# Substitutions in a nanobody against a DUF1659 protein

The target is a DUF1659 domain-containing protein from Thermotogota.

Target sequence: MGLNDPVNVDLTQKVAVLILDTGVLKNEKPVLKRIRFPVLSTATNQQVYDAAYALAEYTEYSVYDIEIQNMDSLDPID

Starting nanobody, numbered sequentially along the chain: QVQLQESGGGLVQAGGSLRLSCAASGRTDSIHYMGWFRQAPGKEREFVAAILWIDGRTNYADSVKGRFTISRDNAKNTVYLQMNSLKPEDTAVYYCAAIGFRNPGGEFQYWGQGTQVTVSS

Computed backbone of the complex, before any changes:
């Protein structure tokens, strides 16, 4: 393993981030809450979006944003 | 890409009332909060009130609670500030302001030109 080895990308983790607005302003900015939940690496963007909104319906807060964080490994090709 | 236009400012006697309006135009579907700030001569700009667009939750500065009411008309993309029991210390230029979605800083990023409110003794 070393410099200039060819590599593959392995998707190892996908995490959904539901960002909720509490409706409170502090220092002229929204106070946000973030809920992180792991999802299948094969989950589609639509599946993550729908799951996040379903979760948000059990909160008193409004959805501010929904993000996906992907963490991949770079593995050398033998 | 959001333009804000205030109206309704003027001269009023202490104890009186005034209603400010702010109409939004442009990409109004990107508005998350709308609200009001004010700046008196020689002072820093201060927050007055804001409304969360999607559910109507309100935030007020302590100095105006119980006297000022913010409301919205979603169909007209307009917010109102009803100012009752006005005091000379409410004299300021009032600015409409908005927070848009996907603002990394989370701050009010859109501003109107301001409308003067003068409360005489």
């Amino acid at each position: 393993m070393g410099l200039n080895d060819p590599v593959n990308v392995d998707l190892t983790q996908k995490v959904a981030v539901l960002i909720l607005d509490t409706g409170v302003l502090k220092n002229e900015k929204p106070v946000l809450k973030r809920i992180r939940f792991p999802v299948l690496s094969t989950a589609t963007n639509q599946q993550v979006y729908d799951a996040a909104y379903a979760l948000a319906e059990y909160t008193e807060y409004s959805v501010y944003d929904i993000e996906i964080q992907n963490m991949d490994s770079l593995d050398p090709i033998d | 890409q959001v333009q804000l236009q205030e109206s309704g400012g003027g001269l009023v006697q202490a104890g009186g009332s005034l209603r400010l309006s702010c109409a939004a135009s442009g990409r109004t579907d990107s508005i998350h909060y709308m609200g009001w700030f004010r700046q008196a001569p020689g002072k820093e700009r201060e927050f007055v009130a804001a409304i969360l667009w999607i559910d109507g939750r309100t935030n007020y500065a302590d100095s105006v609670k119980g006297r000022f009411t913010i409301s919205r008309d979603n169909a007209k993309n307009t917010v109102y500030l009803q100012m009752n029991s006005l005091k000379p210390e409410d004299t300021a230029v009032y600015y409409c302001a908005a927070i848009g979605f996907r603002n990394p800083g989370g701050e009010f990023q859109y501003w109107g030109q301001g409308t003067q409110v003068t409360v005489s003794s």

All structures and binding outcomes here are computed, not measured.

## 1. Positions 99 and 106

The first mutant changes the binder's isoleucine 99 to glutamine and glycine 106 to serine, both in CDR3. Ile99 packs against target Pro30, while Gly106 only grazes target Glu28, Lys29 and Pro30.

It looks like a worse predicted binder than the starting design, which remains the incumbent. No reliable pose emerges; a polar amide may suit the proline ring poorly.

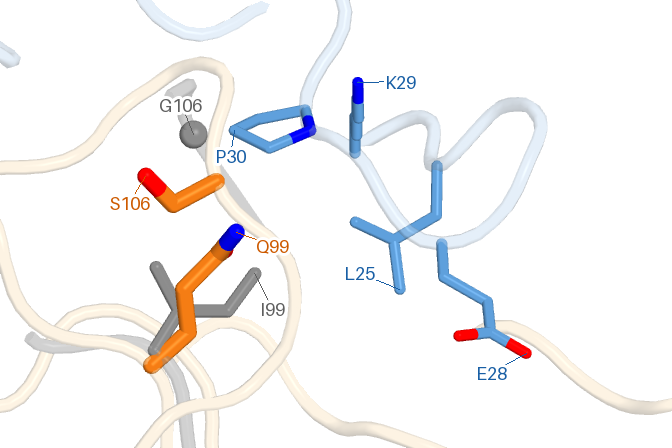
Isoleucine 99 to glutamine and glycine 106 to serine near target Glu28 and Pro30, with old side chains gray, new ones orange and target residues blue. Here and below, any dashes link polar atoms that lie close in one sampled model; the text counts only contacts that most of the models share.

## 2. Positions 32 and 106

Histidine 32 goes to asparagine and glycine 106 to leucine. His32, in CDR1, hydrogen-bonds to target Asp21 and rests against it and Tyr64.

For predicted binding, the pair is beneficial, and this mutant becomes the incumbent. Asn32 keeps the hydrogen bond, while Leu106 reaches target Leu32 and Tyr64, plausibly covering nonpolar surface that glycine leaves bare.

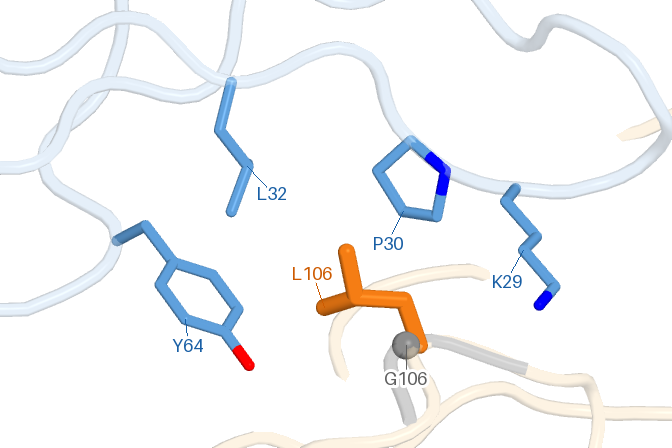
Glycine 106 to leucine, with target Pro30, Leu32 and Tyr64.

## 3. Positions 59 and 106

Asparagine 59 goes to aspartate and leucine 106 to tyrosine. Asn59, in CDR2, hydrogen-bonds to the target backbone at Gly23 and Leu25 and packs against Val24 and Leu25. Leu106 touches target Leu32 and Tyr64.

Together they decrease predicted affinity. Tyr106 adds target Pro30 and a hydrogen bond to target Asp21, but binder Asn32 loses its own bond there. Asp59 keeps only the Leu25 bond, probably because aspartate lacks the amide's donor group.

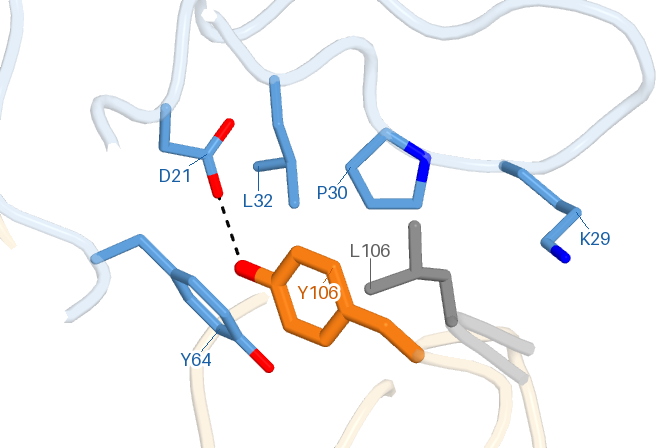
Leucine 106 to tyrosine, with target Asp21, Pro30, Leu32 and Tyr64.

## 4. Positions 57 and 101

Arginine 57 goes to tyrosine and phenylalanine 101 to leucine. Arg57, in CDR2, forms a salt bridge with target Glu60 and hydrogen-bonds to the backbone of Thr22 and Glu60. Phe101, in CDR3, lies against target Tyr64.

Predicted affinity is greatly diminished, and no dependable pose remains. Losing either the positive charge or the aromatic contact could be responsible.

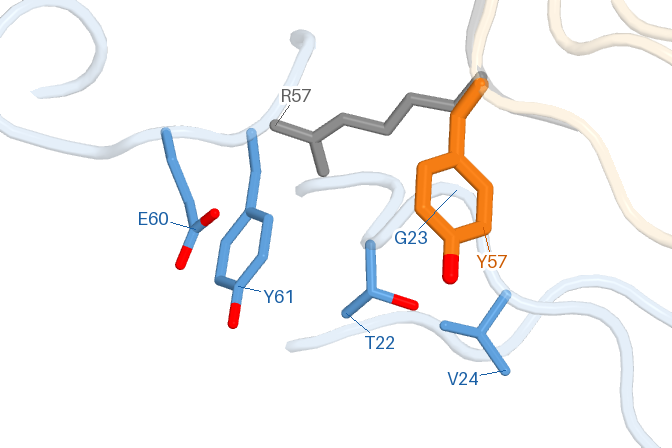
Arginine 57 to tyrosine, laid onto the earlier pose near target Thr22 and Glu60.

## 5. Positions 54 and 108

Isoleucine 54 goes to glycine and phenylalanine 108 to isoleucine. Ile54, in CDR2, brushes target Ser62; Phe108, in CDR3, packs against target Leu25 and Glu28.

These substitutions sharply weaken modelled binding and leave the pose unresolved. Isoleucine may not fill the ring's space, and glycine may loosen CDR2.

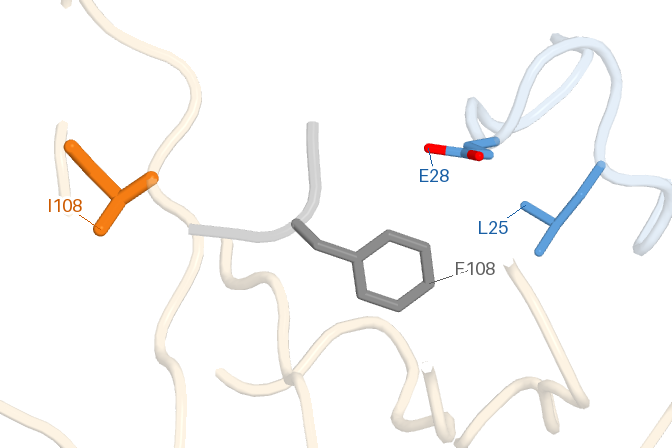
Phenylalanine 108 to isoleucine, laid onto the earlier pose near target Leu25 and Glu28.

## 6. Positions 33 and 102

Tyrosine 33 goes to methionine and arginine 102 to threonine. Tyr33, in CDR1, hydrogen-bonds to target Asp21 and packs against Asp21, Leu25 and Pro30. Arg102, in CDR3, pairs with target Asp65 and makes a backbone hydrogen bond with Tyr64.

The mutant looks like a far worse predicted binder than the incumbent. It has no credible pose, perhaps because two partners for target carboxylates disappear at once.

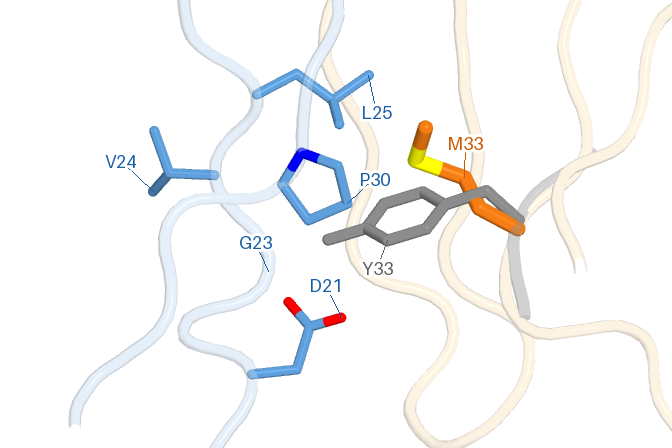
Tyrosine 33 to methionine, laid onto the earlier pose near target Asp21, Leu25 and Pro30.

## 7. Positions 52, 106 and 108

Leucine 52 goes to isoleucine, leucine 106 to arginine and phenylalanine 108 to valine. The old residues touch, respectively, target Asp21, Leu32 with Tyr64, and Leu25 with Glu28.

For predicted binding, the trio is highly detrimental, with no trustworthy pose. Placing charge on a nonpolar patch and removing the ring at 108 are both plausible causes.

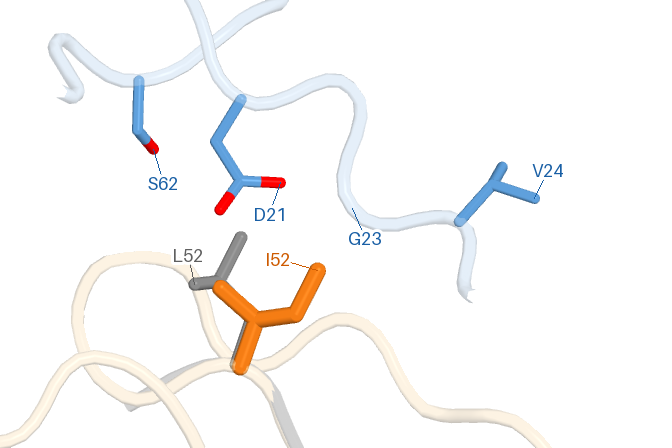
Leucine 52 to isoleucine, laid onto the earlier pose near target Asp21 and Gly23.

## 8. Positions 52 and 102

Leucine 52 goes to glutamine and arginine 102 to isoleucine. Leu52, in CDR2, rests on target Asp21, and Arg102 engages target Tyr64 and Asp65.

The changes decrease computed affinity. Gln52 finds a hydrogen bond to target Ser62, but Ile102 makes no lasting contact. The new bond probably cannot repay the lost salt bridge and packing.

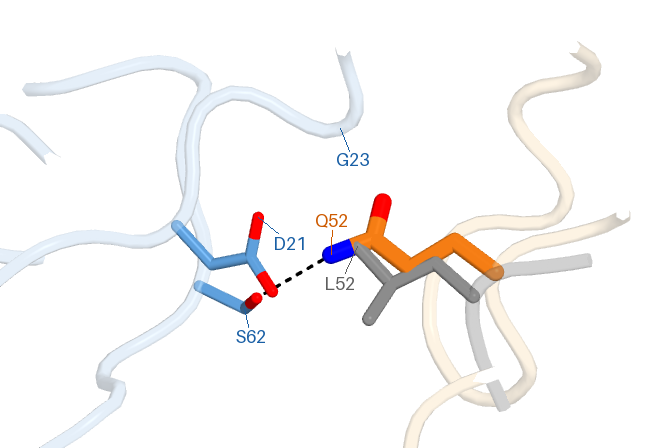
Leucine 52 to glutamine, with target Asp21, Gly23 and Ser62.

## 9. Positions 33 and 57

Tyrosine 33 goes to tryptophan and arginine 57 to methionine. Tyr33 bonds to target Asp21, and Arg57 to target Thr22 and Glu60.

Predicted affinity falls far below the incumbent's, and the pose is uncertain. Methionine offers neither charge nor side-chain donors, a likely handicap beside Glu60, though tryptophan's bulk may contribute.

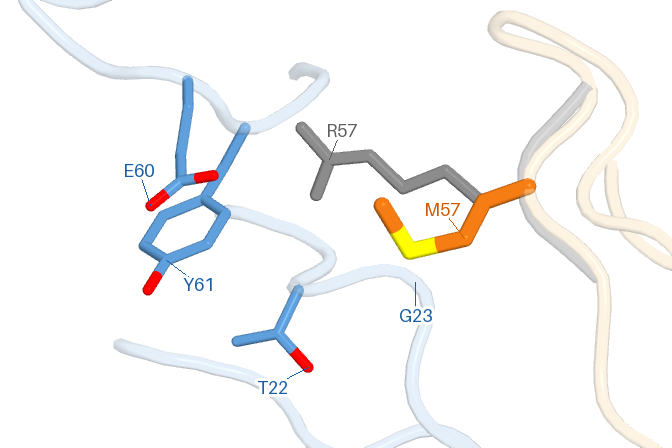
Arginine 57 to methionine, laid onto the earlier pose near target Thr22 and Glu60.

## 10. Positions 57 and 100

Arginine 57 goes to lysine and glycine 100 to proline. Besides its polar bonds, Arg57 packs against target Gly23, Glu60 and Tyr61. Gly100, in CDR3, has no persistent target contact.

The pair strengthens modelled binding and joins the incumbent. Lys57 keeps only the packing on target Gly23 and the bond to the Glu60 backbone, and Pro100 makes no steady contact. The contacts do not explain the gain; proline may stiffen the loop helpfully.

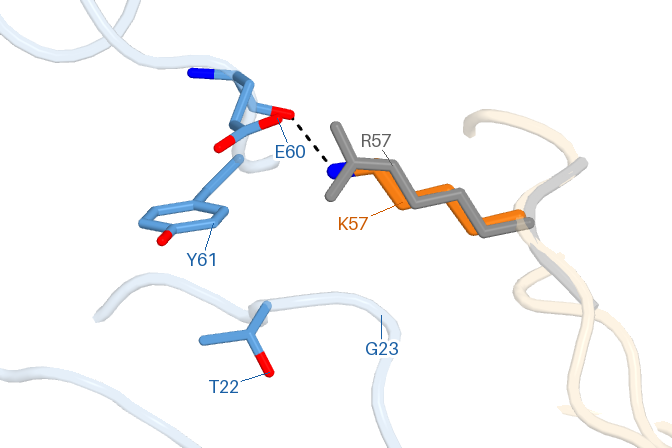
Arginine 57 to lysine, with target Thr22, Gly23, Glu60 and Tyr61.

## 11. Positions 33, 52 and 103

Tyrosine 33 goes to tryptophan, leucine 52 to isoleucine and asparagine 103 to serine. Tyr33 and Leu52 both meet target Asp21, while Asn103, in CDR3, skims target Tyr64.

This looks like a worse predicted binder. Trp33 preserves tyrosine's contacts, both it and Ile52 add target Gly23, and Ser103 stays peripheral. Binder Phe108 loses target Glu28, so the new shapes may shift the fit.

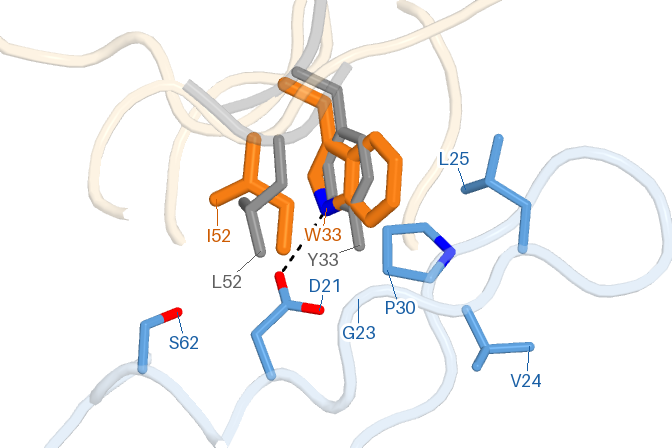
Tyrosine 33 to tryptophan and leucine 52 to isoleucine, with target Asp21, Gly23, Leu25 and Pro30.

## 12. Positions 33 and 108

Tyrosine 33 goes to phenylalanine and phenylalanine 108 to glutamate. Tyr33 hydrogen-bonds to target Asp21, and Phe108 covers target Leu25 and Glu28.

The predicted effect is strongly detrimental, with no convincing pose. Phe33 lacks the hydroxyl donor, and Glu108 would likely repel target Glu28.

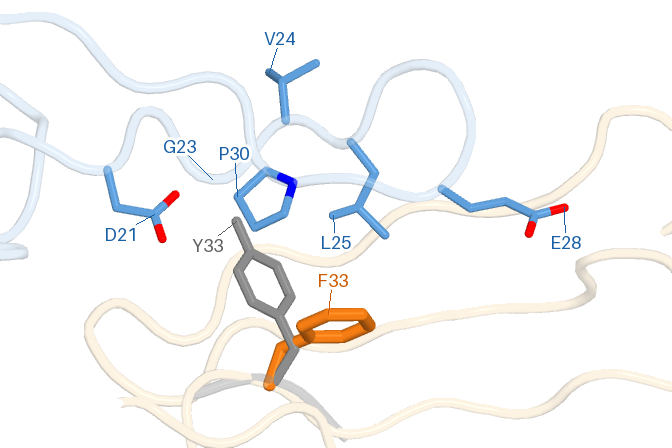
Tyrosine 33 to phenylalanine, laid onto the earlier pose near target Asp21, Leu25 and Pro30.

## 13. Positions 59 and 103

Asparagine 59 goes to aspartate and asparagine 103 to glutamate. Asn59 grips the target backbone at Gly23 and Leu25; Asn103 lightly touches target Tyr64.

The two greatly decrease expected affinity, and no pose is well supported. Adding negative charge against an already acidic surface is a reasonable explanation.

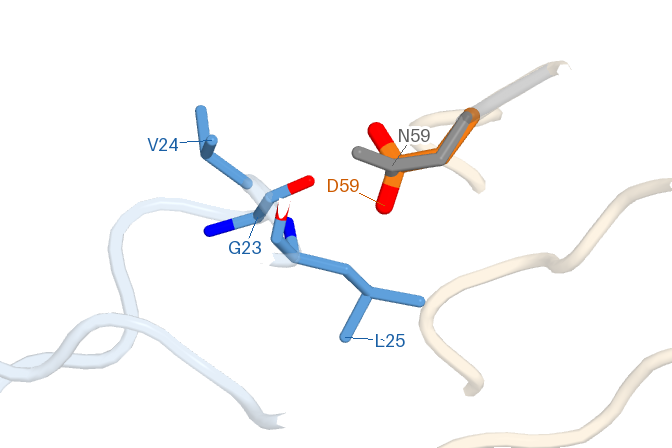
Asparagine 59 to aspartate, laid onto the earlier pose near target Gly23, Val24 and Leu25.

## 14. Positions 99, 103 and 108

Isoleucine 99 goes to leucine, asparagine 103 to serine and phenylalanine 108 to tryptophan. The old residues meet, respectively, target Pro30, Tyr64 (faintly), and Leu25 with Glu28.

Predicted affinity is improved, and all three are carried forward. Leu99 and Ser103 keep their predecessors' contacts, while Trp108 trades packing for a hydrogen bond to the target's Glu28 backbone, using a donor that phenylalanine lacks. Binder Gly105 and Leu106 gain target Lys29, and Asn32 gains target Tyr64. CDR3 may be seated better, though no single substitution can be credited.

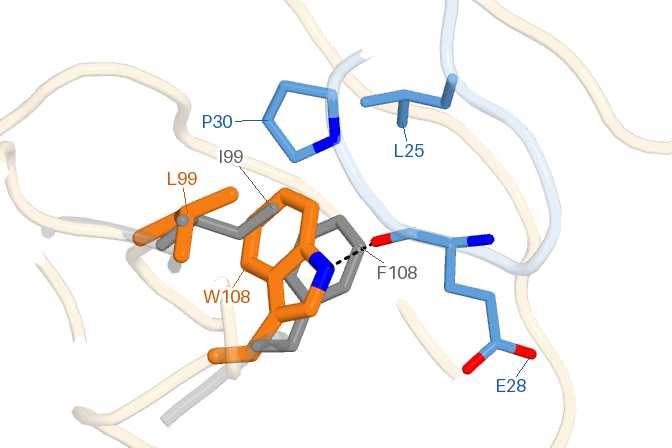
Phenylalanine 108 to tryptophan and isoleucine 99 to leucine, with target Leu25, Glu28 and Pro30.

## 15. Positions 33, 55 and 106

Tyrosine 33 goes to arginine, aspartate 55 to glycine and leucine 106 to phenylalanine. Tyr33 bonds to target Asp21, Asp55 in CDR2 grazes target Ser62, and Leu106 now covers target Lys29, Pro30 and Leu32.

The combination weakens modelled binding. Arg33 forms a salt bridge with target Asp21, Phe106 keeps leucine's partners, and Gly55 has none. Binder Asn59 loses its packing on target Val24 and its bond to Leu25, which may outweigh the salt bridge.

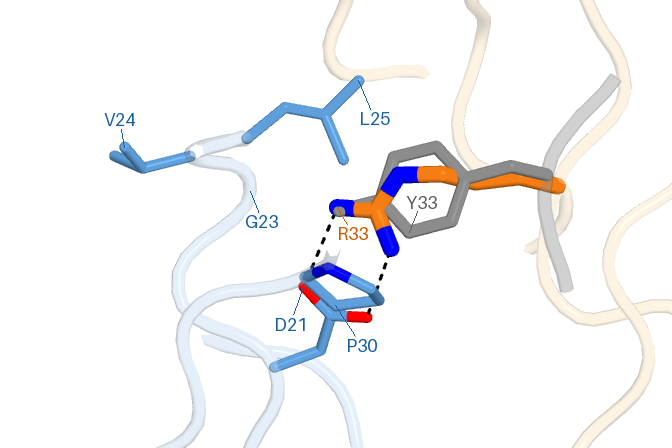
Tyrosine 33 to arginine, with target Asp21, Leu25 and Pro30.

## 16. Positions 52 and 57

Leucine 52 goes to arginine and lysine 57 to arginine. Leu52 packs against target Asp21, while Lys57 touches target Gly23 and bonds to the Glu60 backbone.

The mutant looks like a worse predicted binder. Arg52 pairs with target Asp21, and Arg57 bonds to the target backbone at Thr22 and Gly23 instead of Glu60. Binder Asn32 and Asn59 both lose packing, suggesting that two large neighbours crowd the site.

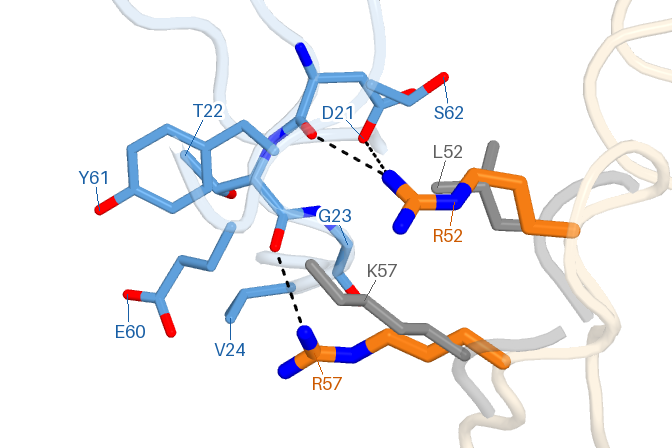
Leucine 52 to arginine and lysine 57 to arginine, with target Asp21, Thr22, Gly23 and Glu60.

## 17. Positions 54 and 59

Isoleucine 54 goes to leucine and asparagine 59 to serine. Ile54 brushes target Ser62, and Asn59 makes two hydrogen bonds to the target backbone.

For predicted binding, the pair is detrimental. Leu54 has no steady partner, and Ser59 merely touches target Leu25, probably too short to make asparagine's bonds.

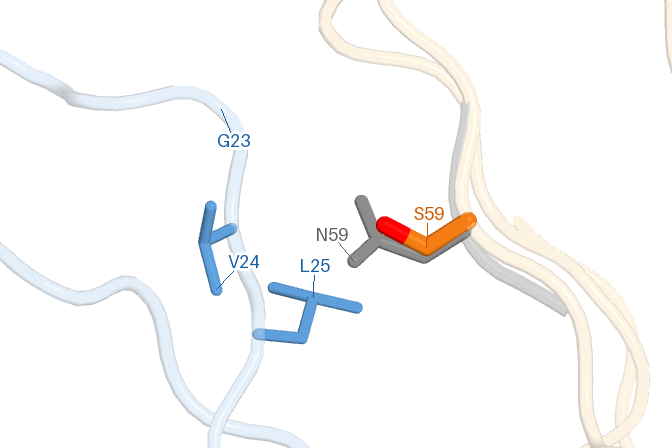
Asparagine 59 to serine, with target Gly23, Val24 and Leu25.

## What the predictions favor

The best design is mutant 14, carrying Asn32, Lys57, Leu99, Pro100, Ser103, Leu106 and Trp108. It is predicted to bind far better than the start, with moderate confidence in its interface.

Final sequence: QVQLQESGGGLVQAGGSLRLSCAASGRTDSINYMGWFRQAPGKEREFVAAILWIDGKTNYADSVKGRFTISRDNAKNTVYLQMNSLKPEDTAVYYCAALPFRSPGLEWQYWGQGTQVTVSS

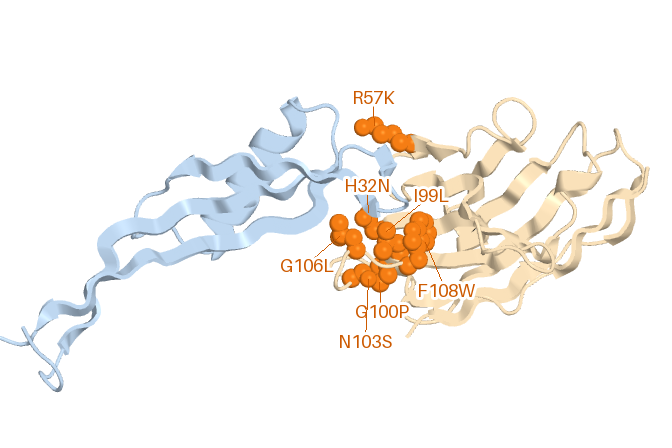
The final complex, with the target pale blue, the binder pale orange and side chains that differ from the start as orange spheres.

Because substitutions came in groups, individual preferences are inferences. The predictions favor neutral hydrogen-bond donors at target Asp21, supplied by binder Asn32 and Tyr33, with Leu52 packed alongside. The target backbone at Gly23 and Leu25 suits an amide at binder position 59. Near target Glu60 and Asp65, they favor positive side chains, binder Lys57 and Arg102.

The target's nonpolar patches suit leucines at binder positions 99 and 106, over Pro30 and Leu32, and Phe101 against Tyr64. Around target Leu25 and Glu28, aromatics are favored: framework Phe37 and Phe47, and a ring at 108, tryptophan in the best design.

The predictions discourage added acids near the target's carboxylates, removing the positive charges at binder positions 57 and 102, and replacing Tyr33, Leu52 or Asn59. Even a new salt bridge to target Asp21 accompanies weaker predicted binding when neighbouring contacts are lost.